# Reading a nanobody interface on a bacterial lytic transglycosylase

The starting design is a 119-residue nanobody that sits against a largely helical surface of a bacterial lytic transglycosylase, a type of enzyme that cuts cell wall peptidoglycan. Every structure and binding effect described here is inferred by computation, and none has been measured.

Target sequence: MTEIAFGKKVSAAFKDKVITICDELGCDASFLMACMAFETGERFRSNTVNKVSGATGLIQFMPSTAKGLGTTTGKLAAMTEVGQLDYVAQYFKPQKGRLKTLSDVYMAILWPAAVGKAEAFVMFKVPTVQYKQNKGLDSNKDGTVTKGEAAARVQNKLTRGLSDTFRG

Starting nanobody: EVQLLESGGGEVQPGGSLRLSCAASGFNVRYNFMSWYRQAPGKQREWVSHINFLGETLYAESVKGRFTISRDNAKNTLYLQMSSLRAEDTAVYYCARVFLGKLGPSIVWGQGTLVTVKP

Backbone model:
Amino acid sequence: MTEIAFGKKVSAAFKDKVITICDELGCDASFLMACMAFETGERFRSNTVNKVSGATGLIQFMPSTAKGLGTTTGKLAAMTEVGQLDYVAQYFKPQKGRLKTLSDVYMAILWPAAVGKAEAFVMFKVPTVQYKQNKGLDSNKDGTVTKGEAAARVQNKLTRGLSDTFRG
Amino acid sequence: EVQLLESGGGEVQPGGSLRLSCAASGFNVRYNFMSWYRQAPGKQREWVSHINFLGETLYAESVKGRFTISRDNAKNTLYLQMSSLRAEDTAVYYCARVFLGKLGPSIVWGQGTLVTVKP
């Protein structure tokens, strides 16, 4: 039986569906699990809501993203976790074959322009508005936000999810 | 590599029609959020229309009822059918592949095709 990051935290049906989705995408299922763990605080709930932004669910769909997928954040929150994975699959489908690393999977959620770029790729730089709005991601405070810096927090989730406690 | 190549622009009389095409390579238009934008001389680039992952369409108020976005998945081509053209529709029209991310949209642009509506 294939073990994935955080496999012990989810139902067998959820796990099997994540594996199926990631096989279709050409993506490591543990990378997607780590990203969903990061986005949901390891709860993996379809109704995880950021009250400030309205971001909702397994990959924190923004309201504009939900609209682009033909749904709403309210409808997404009302789905089962397994059911919401259909929308996760639709969201990632444009990136099929390009999701080679954990940071690629996270960039597909956060800033898709960085998918396929090197870890040193500069996403935002002083003095742009984007840098000012995302300054907290500039971990070495050098005036740039790189792909690697933005993705660093999800790496800890992957490591944690692959521990004996959570791997399944 | 992802490429978007627009064609079908040209000169037209007021009230006339044109169909713009955008041939895509390196990805499937079927599974992507596709848009048309335009840029008139001296103006900022503005959104015209989009078609979402499910084939649902939306239009800028200034073109609603006159323009129709569509796609041909077999030819991997996006279209913009323009009718009842007006002088203010004169612009370079750009095909766009739009990615919706948490920090905002990311856009891949085509080269553009010029539409001129004679006064």

Residues are numbered sequentially along each chain, without an antibody numbering scheme.

Of the nanobody's three binding loops, CDR3 makes the most contact. Its Lys102 forms a salt bridge with target Glu39, and the backbone of Leu100, Lys102 and Leu103 hydrogen-bonds to the target at Tyr91, Ile109 and Leu110. Nearby, binder Phe99 and Ser106 meet target Pro112 and Ala113, respectively. CDR1 lies against target Lys93 and Pro94, while CDR2 reaches Leu69, Gly70 and Pro94.

Each variant is compared with the parent sequence, meaning the best design so far.

## 1. Glycine 101 to lysine

Changing binder glycine 101 to lysine sends computed binding sharply down. Gly101 only grazes target Tyr91, Ile109, Leu110 and Pro112. The variant cannot be placed reliably on the target, so the cause is uncertain, but there may be no room for a long, charged side chain.

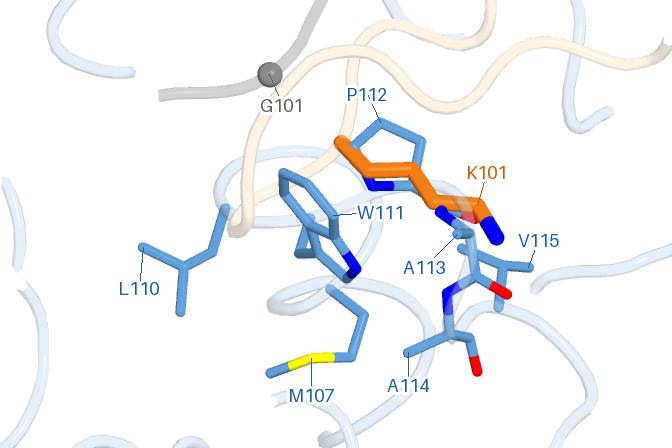
Glycine 101 to lysine, overlaid on the parent's pose, with the old residue gray, the new one orange and target residues, including Leu110, Trp111 and Pro112, blue. These views use one predicted model apiece and draw its polar contacts as dashes; some don't hold up in repeat predictions, and the text doesn't count them.

## 2. Glycine 101 to proline

Mutating glycine 101 to proline gives a variant that ranks far lower, again without a dependable pose. Proline is compact but rigid, and may forbid a backbone shape that glycine allows.

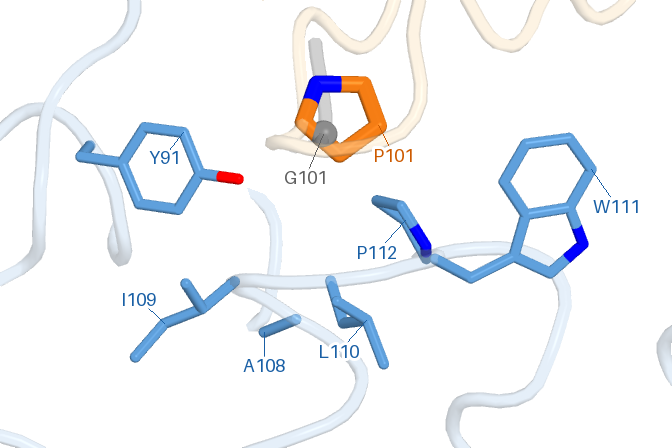
Glycine 101 to proline, near target Tyr91, Ile109, Leu110 and Pro112.

## 3. Glutamate 56 to aspartate and serine 106 to glycine

This variant pairs glutamate 56 to aspartate with serine 106 to glycine, and it ranks lower. In the parent sequence, Glu56 in CDR2 has no lasting target contact, while Ser106 touches target Ala113 and hydrogen-bonds to its backbone. Removing that side chain could cost packing, but the new pose is uncertain and neither mutation is tested alone.

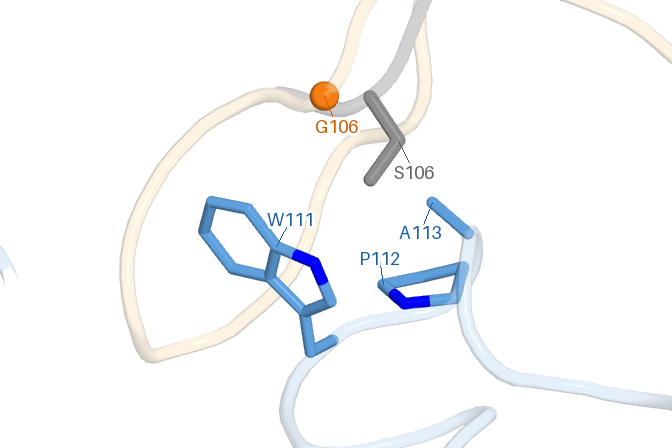
Serine 106 to glycine, beside target Trp111, Pro112 and Ala113.

## 4. Glutamate 56 to glutamine

With glutamate 56 changed to glutamine, computed binding goes up. Where the glutamate has no steady partner, Gln56 just brushes target Gly70. So faint a contact explains little, and removing the negative charge may matter more. This variant becomes the parent sequence.

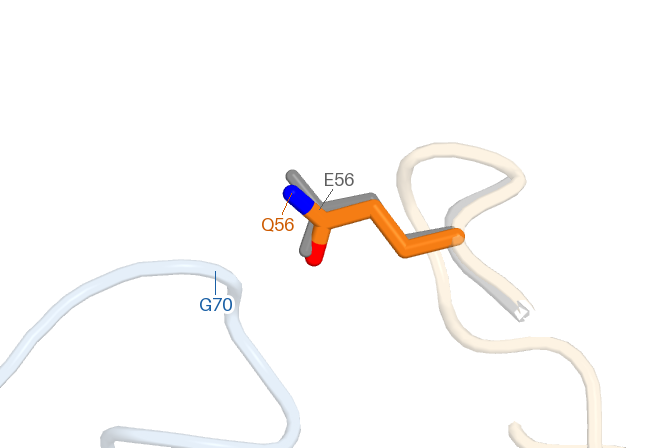
Glutamate 56 to glutamine, near target Gly70.

## 5. Leucine 100 to glutamine

The leucine 100 to glutamine variant ranks far lower. Both residues rest on target Thr65 and make a backbone hydrogen bond to Tyr91, so the loss may come from putting a polar amide where a hydrophobic group fits better. Binder Arg97 also now lies near target Arg98, bringing positive charges together.

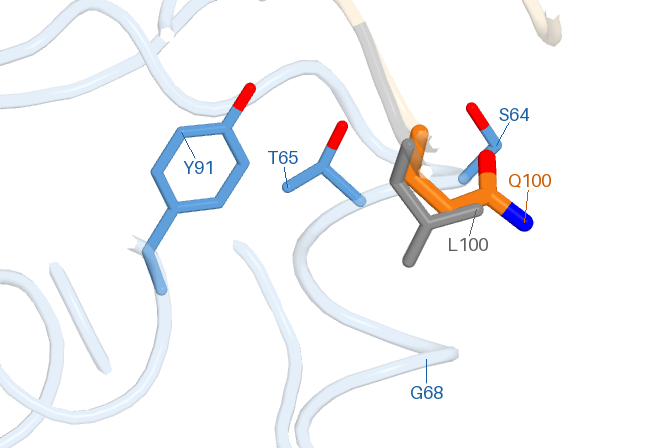
Leucine 100 to glutamine, with target Ser64, Thr65, Gly68 and Tyr91.

## 6. Glycine 101 to tyrosine

Changing glycine 101 to tyrosine drives computed binding far down. Glycine's light contacts give way to a complex with no trustworthy arrangement. Lysine, proline and tyrosine differ widely yet fare alike, suggesting that this spot needs glycine's small size, its backbone freedom, or both.

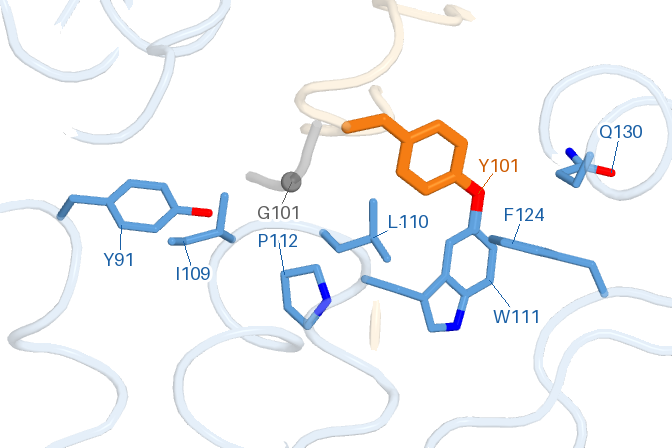
Glycine 101 to tyrosine, among target residues including Tyr91, Leu110, Trp111 and Phe124.

## 7. Leucine 100 to serine

Mutating leucine 100 to serine leaves the design ranked far lower. Ser100 still touches target Thr65, but its backbone hydrogen bond moves there from Tyr91. Binder Lys102 leaves target Met62 and presses against Glu39, while binder Ser106 picks up Trp111. As with glutamine, lost hydrophobic bulk is a plausible cause, and Leu100 stays.

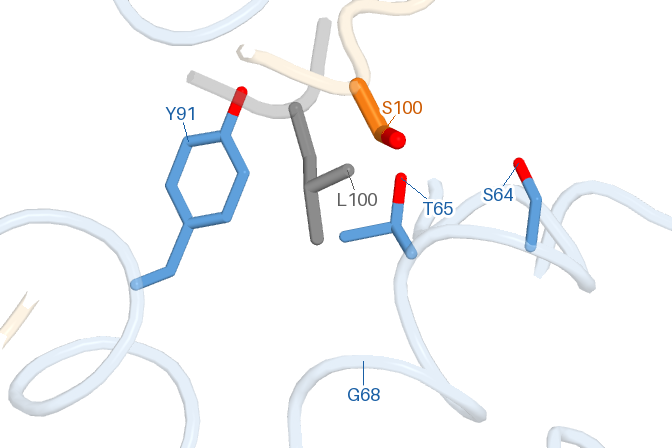
Leucine 100 to serine, with target Ser64, Thr65, Gly68 and Tyr91.

## 8. Leucine 54 to phenylalanine

Leucine 54 to phenylalanine, in CDR2, leaves computed binding about level. In the current parent sequence, Leu54 only skims target Leu69 and Gly70, whereas the ring settles against Leu69 and Gln90. The closer contact brings no evident benefit, and the leucine is kept.

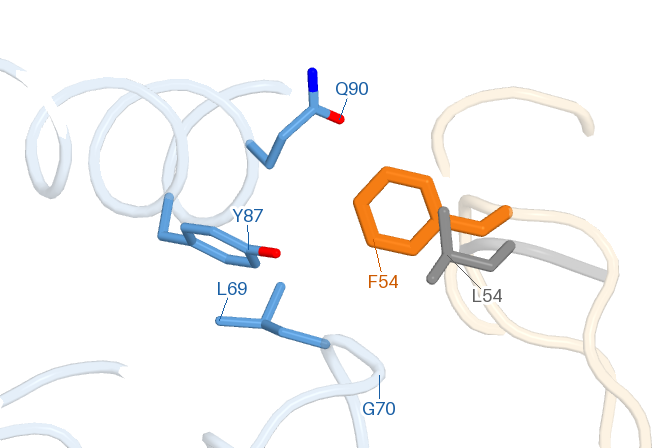
Leucine 54 to phenylalanine, beside target Leu69, Gly70, Tyr87 and Gln90.

## 9. Leucine 103 to phenylalanine

When leucine 103 is mutated to phenylalanine, computed binding goes down. Leu103 nestles against target Leu110, Trp111, Phe124 and Asn134. Phenylalanine keeps these neighbors and the backbone hydrogen bond to Leu110, and adds Met123. The contacts alone do not explain the drop, though the rigid ring may fit less comfortably.

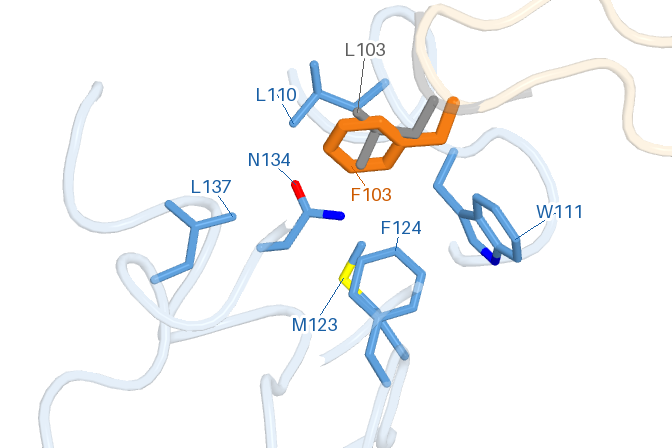
Leucine 103 to phenylalanine, with target Leu110, Trp111, Met123, Phe124 and Asn134.

## 10. Serine 106 to tyrosine

The serine 106 to tyrosine variant ranks higher. Tyr106 gives up the hydrogen bond to the backbone of target Ala113 but remains against Pro112 and Ala113, nonpolar residues that a broad ring probably covers better. Elsewhere, binder Phe33, Phe53 and Leu58 gain contact with target Leu69, Gln90 and Lys67, respectively. Tyr106 joins Gln56 in the parent sequence.

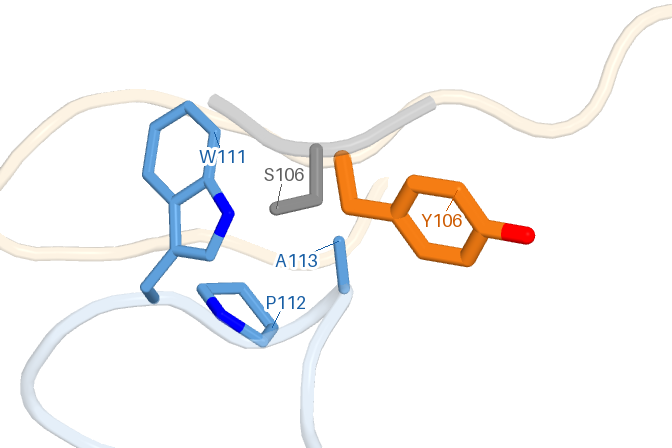
Serine 106 to tyrosine, beside target Trp111, Pro112 and Ala113.

## 11. Leucine 100 to phenylalanine

Changing leucine 100 to phenylalanine brings computed binding up. Phe100 retains the contact with target Thr65 and the backbone hydrogen bond to Tyr91, and extends to Gly68. Binder Lys102 also gains target Gln60. Glycine leaves a helix surface open for a ring to lie on, which may explain why more hydrophobic bulk helps where glutamine and serine hurt. Phe100 is carried forward.

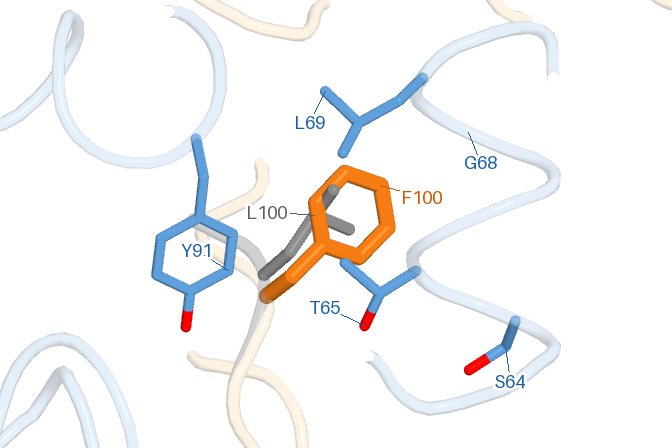
Leucine 100 to phenylalanine, with target Thr65, Gly68, Leu69 and Tyr91.

## 12. Phenylalanine 53 to tyrosine and phenylalanine 99 to glutamine

Together, phenylalanine 53 to tyrosine and phenylalanine 99 to glutamine rank lower than the parent sequence. Residue 53 keeps target Gln90 but trades Pro94 for Lys93. Phe99 covers target Pro94, Gln95 and Pro112, whereas Gln99 hydrogen-bonds to Gln95 and leans only on Pro112. Binder Leu58 also loses target Lys67. Reduced nonpolar packing may be responsible, but this variant cannot separate the two mutations.

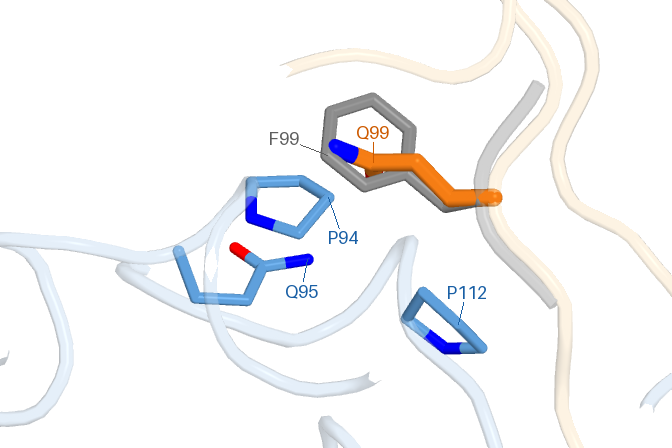
Phenylalanine 99 to glutamine, near target Pro94, Gln95 and Pro112.

## 13. Phenylalanine 99 to leucine

With phenylalanine 99 changed to leucine, computed binding goes down. Leu99 reaches target Pro94 and Pro112 but misses Gln95. Binder Arg97 gains a hydrogen bond to the backbone of Pro94, while binder Leu58 parts from Lys67. Being hydrophobic is apparently not enough at this position.

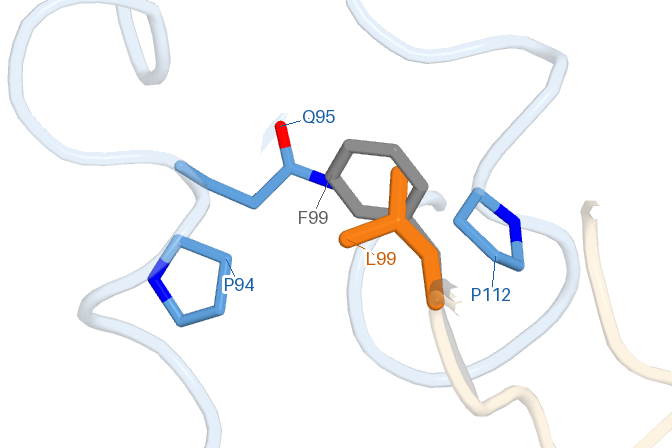
Phenylalanine 99 to leucine, near target Pro94, Gln95 and Pro112.

## 14. Phenylalanine 99 to methionine

The phenylalanine 99 to methionine variant ranks lower. Although more flexible than leucine, Met99 likewise touches both target prolines and misses Gln95, with the same shifts at binder Arg97 and Leu58. Aromatic rings often stack well on proline, which may be what every replacement here lacks. Phe99 remains.

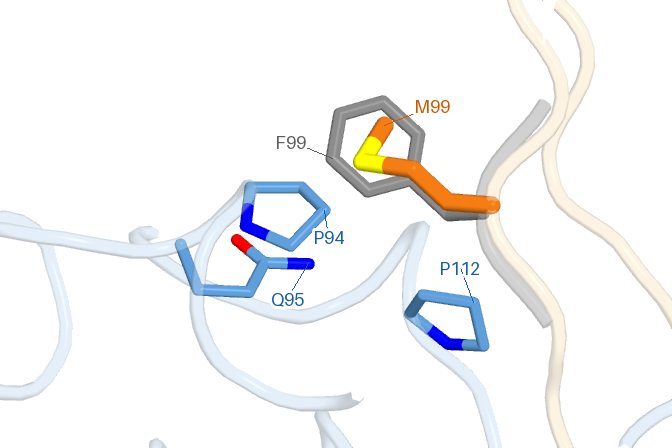
Phenylalanine 99 to methionine, near target Pro94, Gln95 and Pro112.

## 15. Tyrosine 31 to aspartate and phenylalanine 53 to leucine

Combining tyrosine 31 to aspartate with phenylalanine 53 to leucine sends computed binding up. Tyr31 in CDR1 simply rests against target Lys93, while Asp31 adds a salt bridge to it. Leu53 keeps target Gln90 and exchanges Pro94 for Lys93, and binder Asn52 gains a hydrogen bond to the backbone of target Leu69. Charge pairing is an appealing explanation, but neither mutation is isolated. Both are kept.

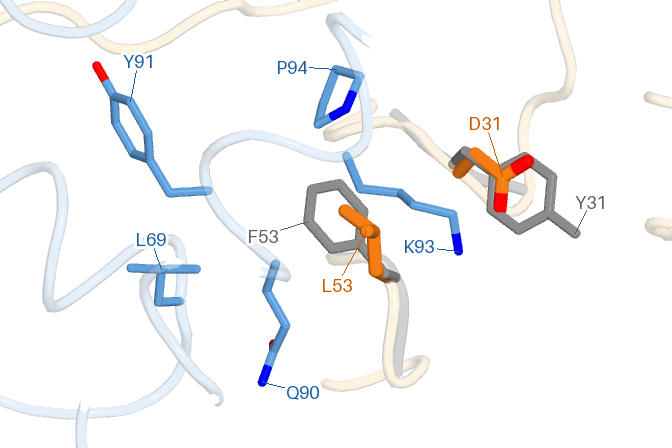
Tyrosine 31 to aspartate and phenylalanine 53 to leucine, with target Leu69, Gln90, Lys93 and Pro94.

## The resulting design

Variant 15 is the best overall, carrying Asp31, Leu53, Gln56, Phe100 and Tyr106. It ranks far higher than the starting design, and its interface is predicted with confidence.

Final nanobody: EVQLLESGGGEVQPGGSLRLSCAASGFNVRDNFMSWYRQAPGKQREWVSHINLLGQTLYAESVKGRFTISRDNAKNTLYLQMSSLRAEDTAVYYCARVFFGKLGPYIVWGQGTLVTVKP

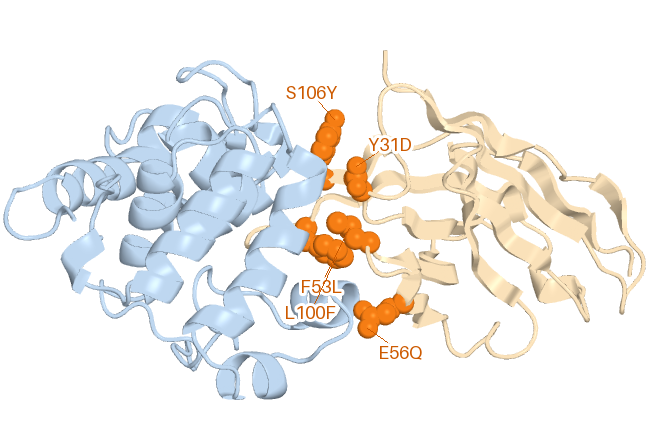
The final complex, with the target pale blue, the binder pale orange and side chains that differ from the start as orange spheres.

## What this target wants from a binder

The predictions favor an interface carried by CDR3, with aromatic rings at position 99 against target Pro94, Gln95 and Pro112, at 100 against Thr65 and Gly68, and at 106 against Pro112 and Ala113. Between them, they favor glycine at 101 and leucine at 103. Binder Lys102 supplies a salt bridge to target Glu39 and backbone hydrogen bonds, though no variant tests it.

In the other loops, the predictions prefer neutral glutamine to glutamate at 56. They also favor aspartate at 31, facing target Lys93, in combination with leucine at 53.

The changes to avoid most are replacing Gly101 and putting a polar side chain at 100, followed by removing the ring at 99. Bulk helps only in particular places: phenylalanine leaves computed binding about level at 54 and lowers it at 103.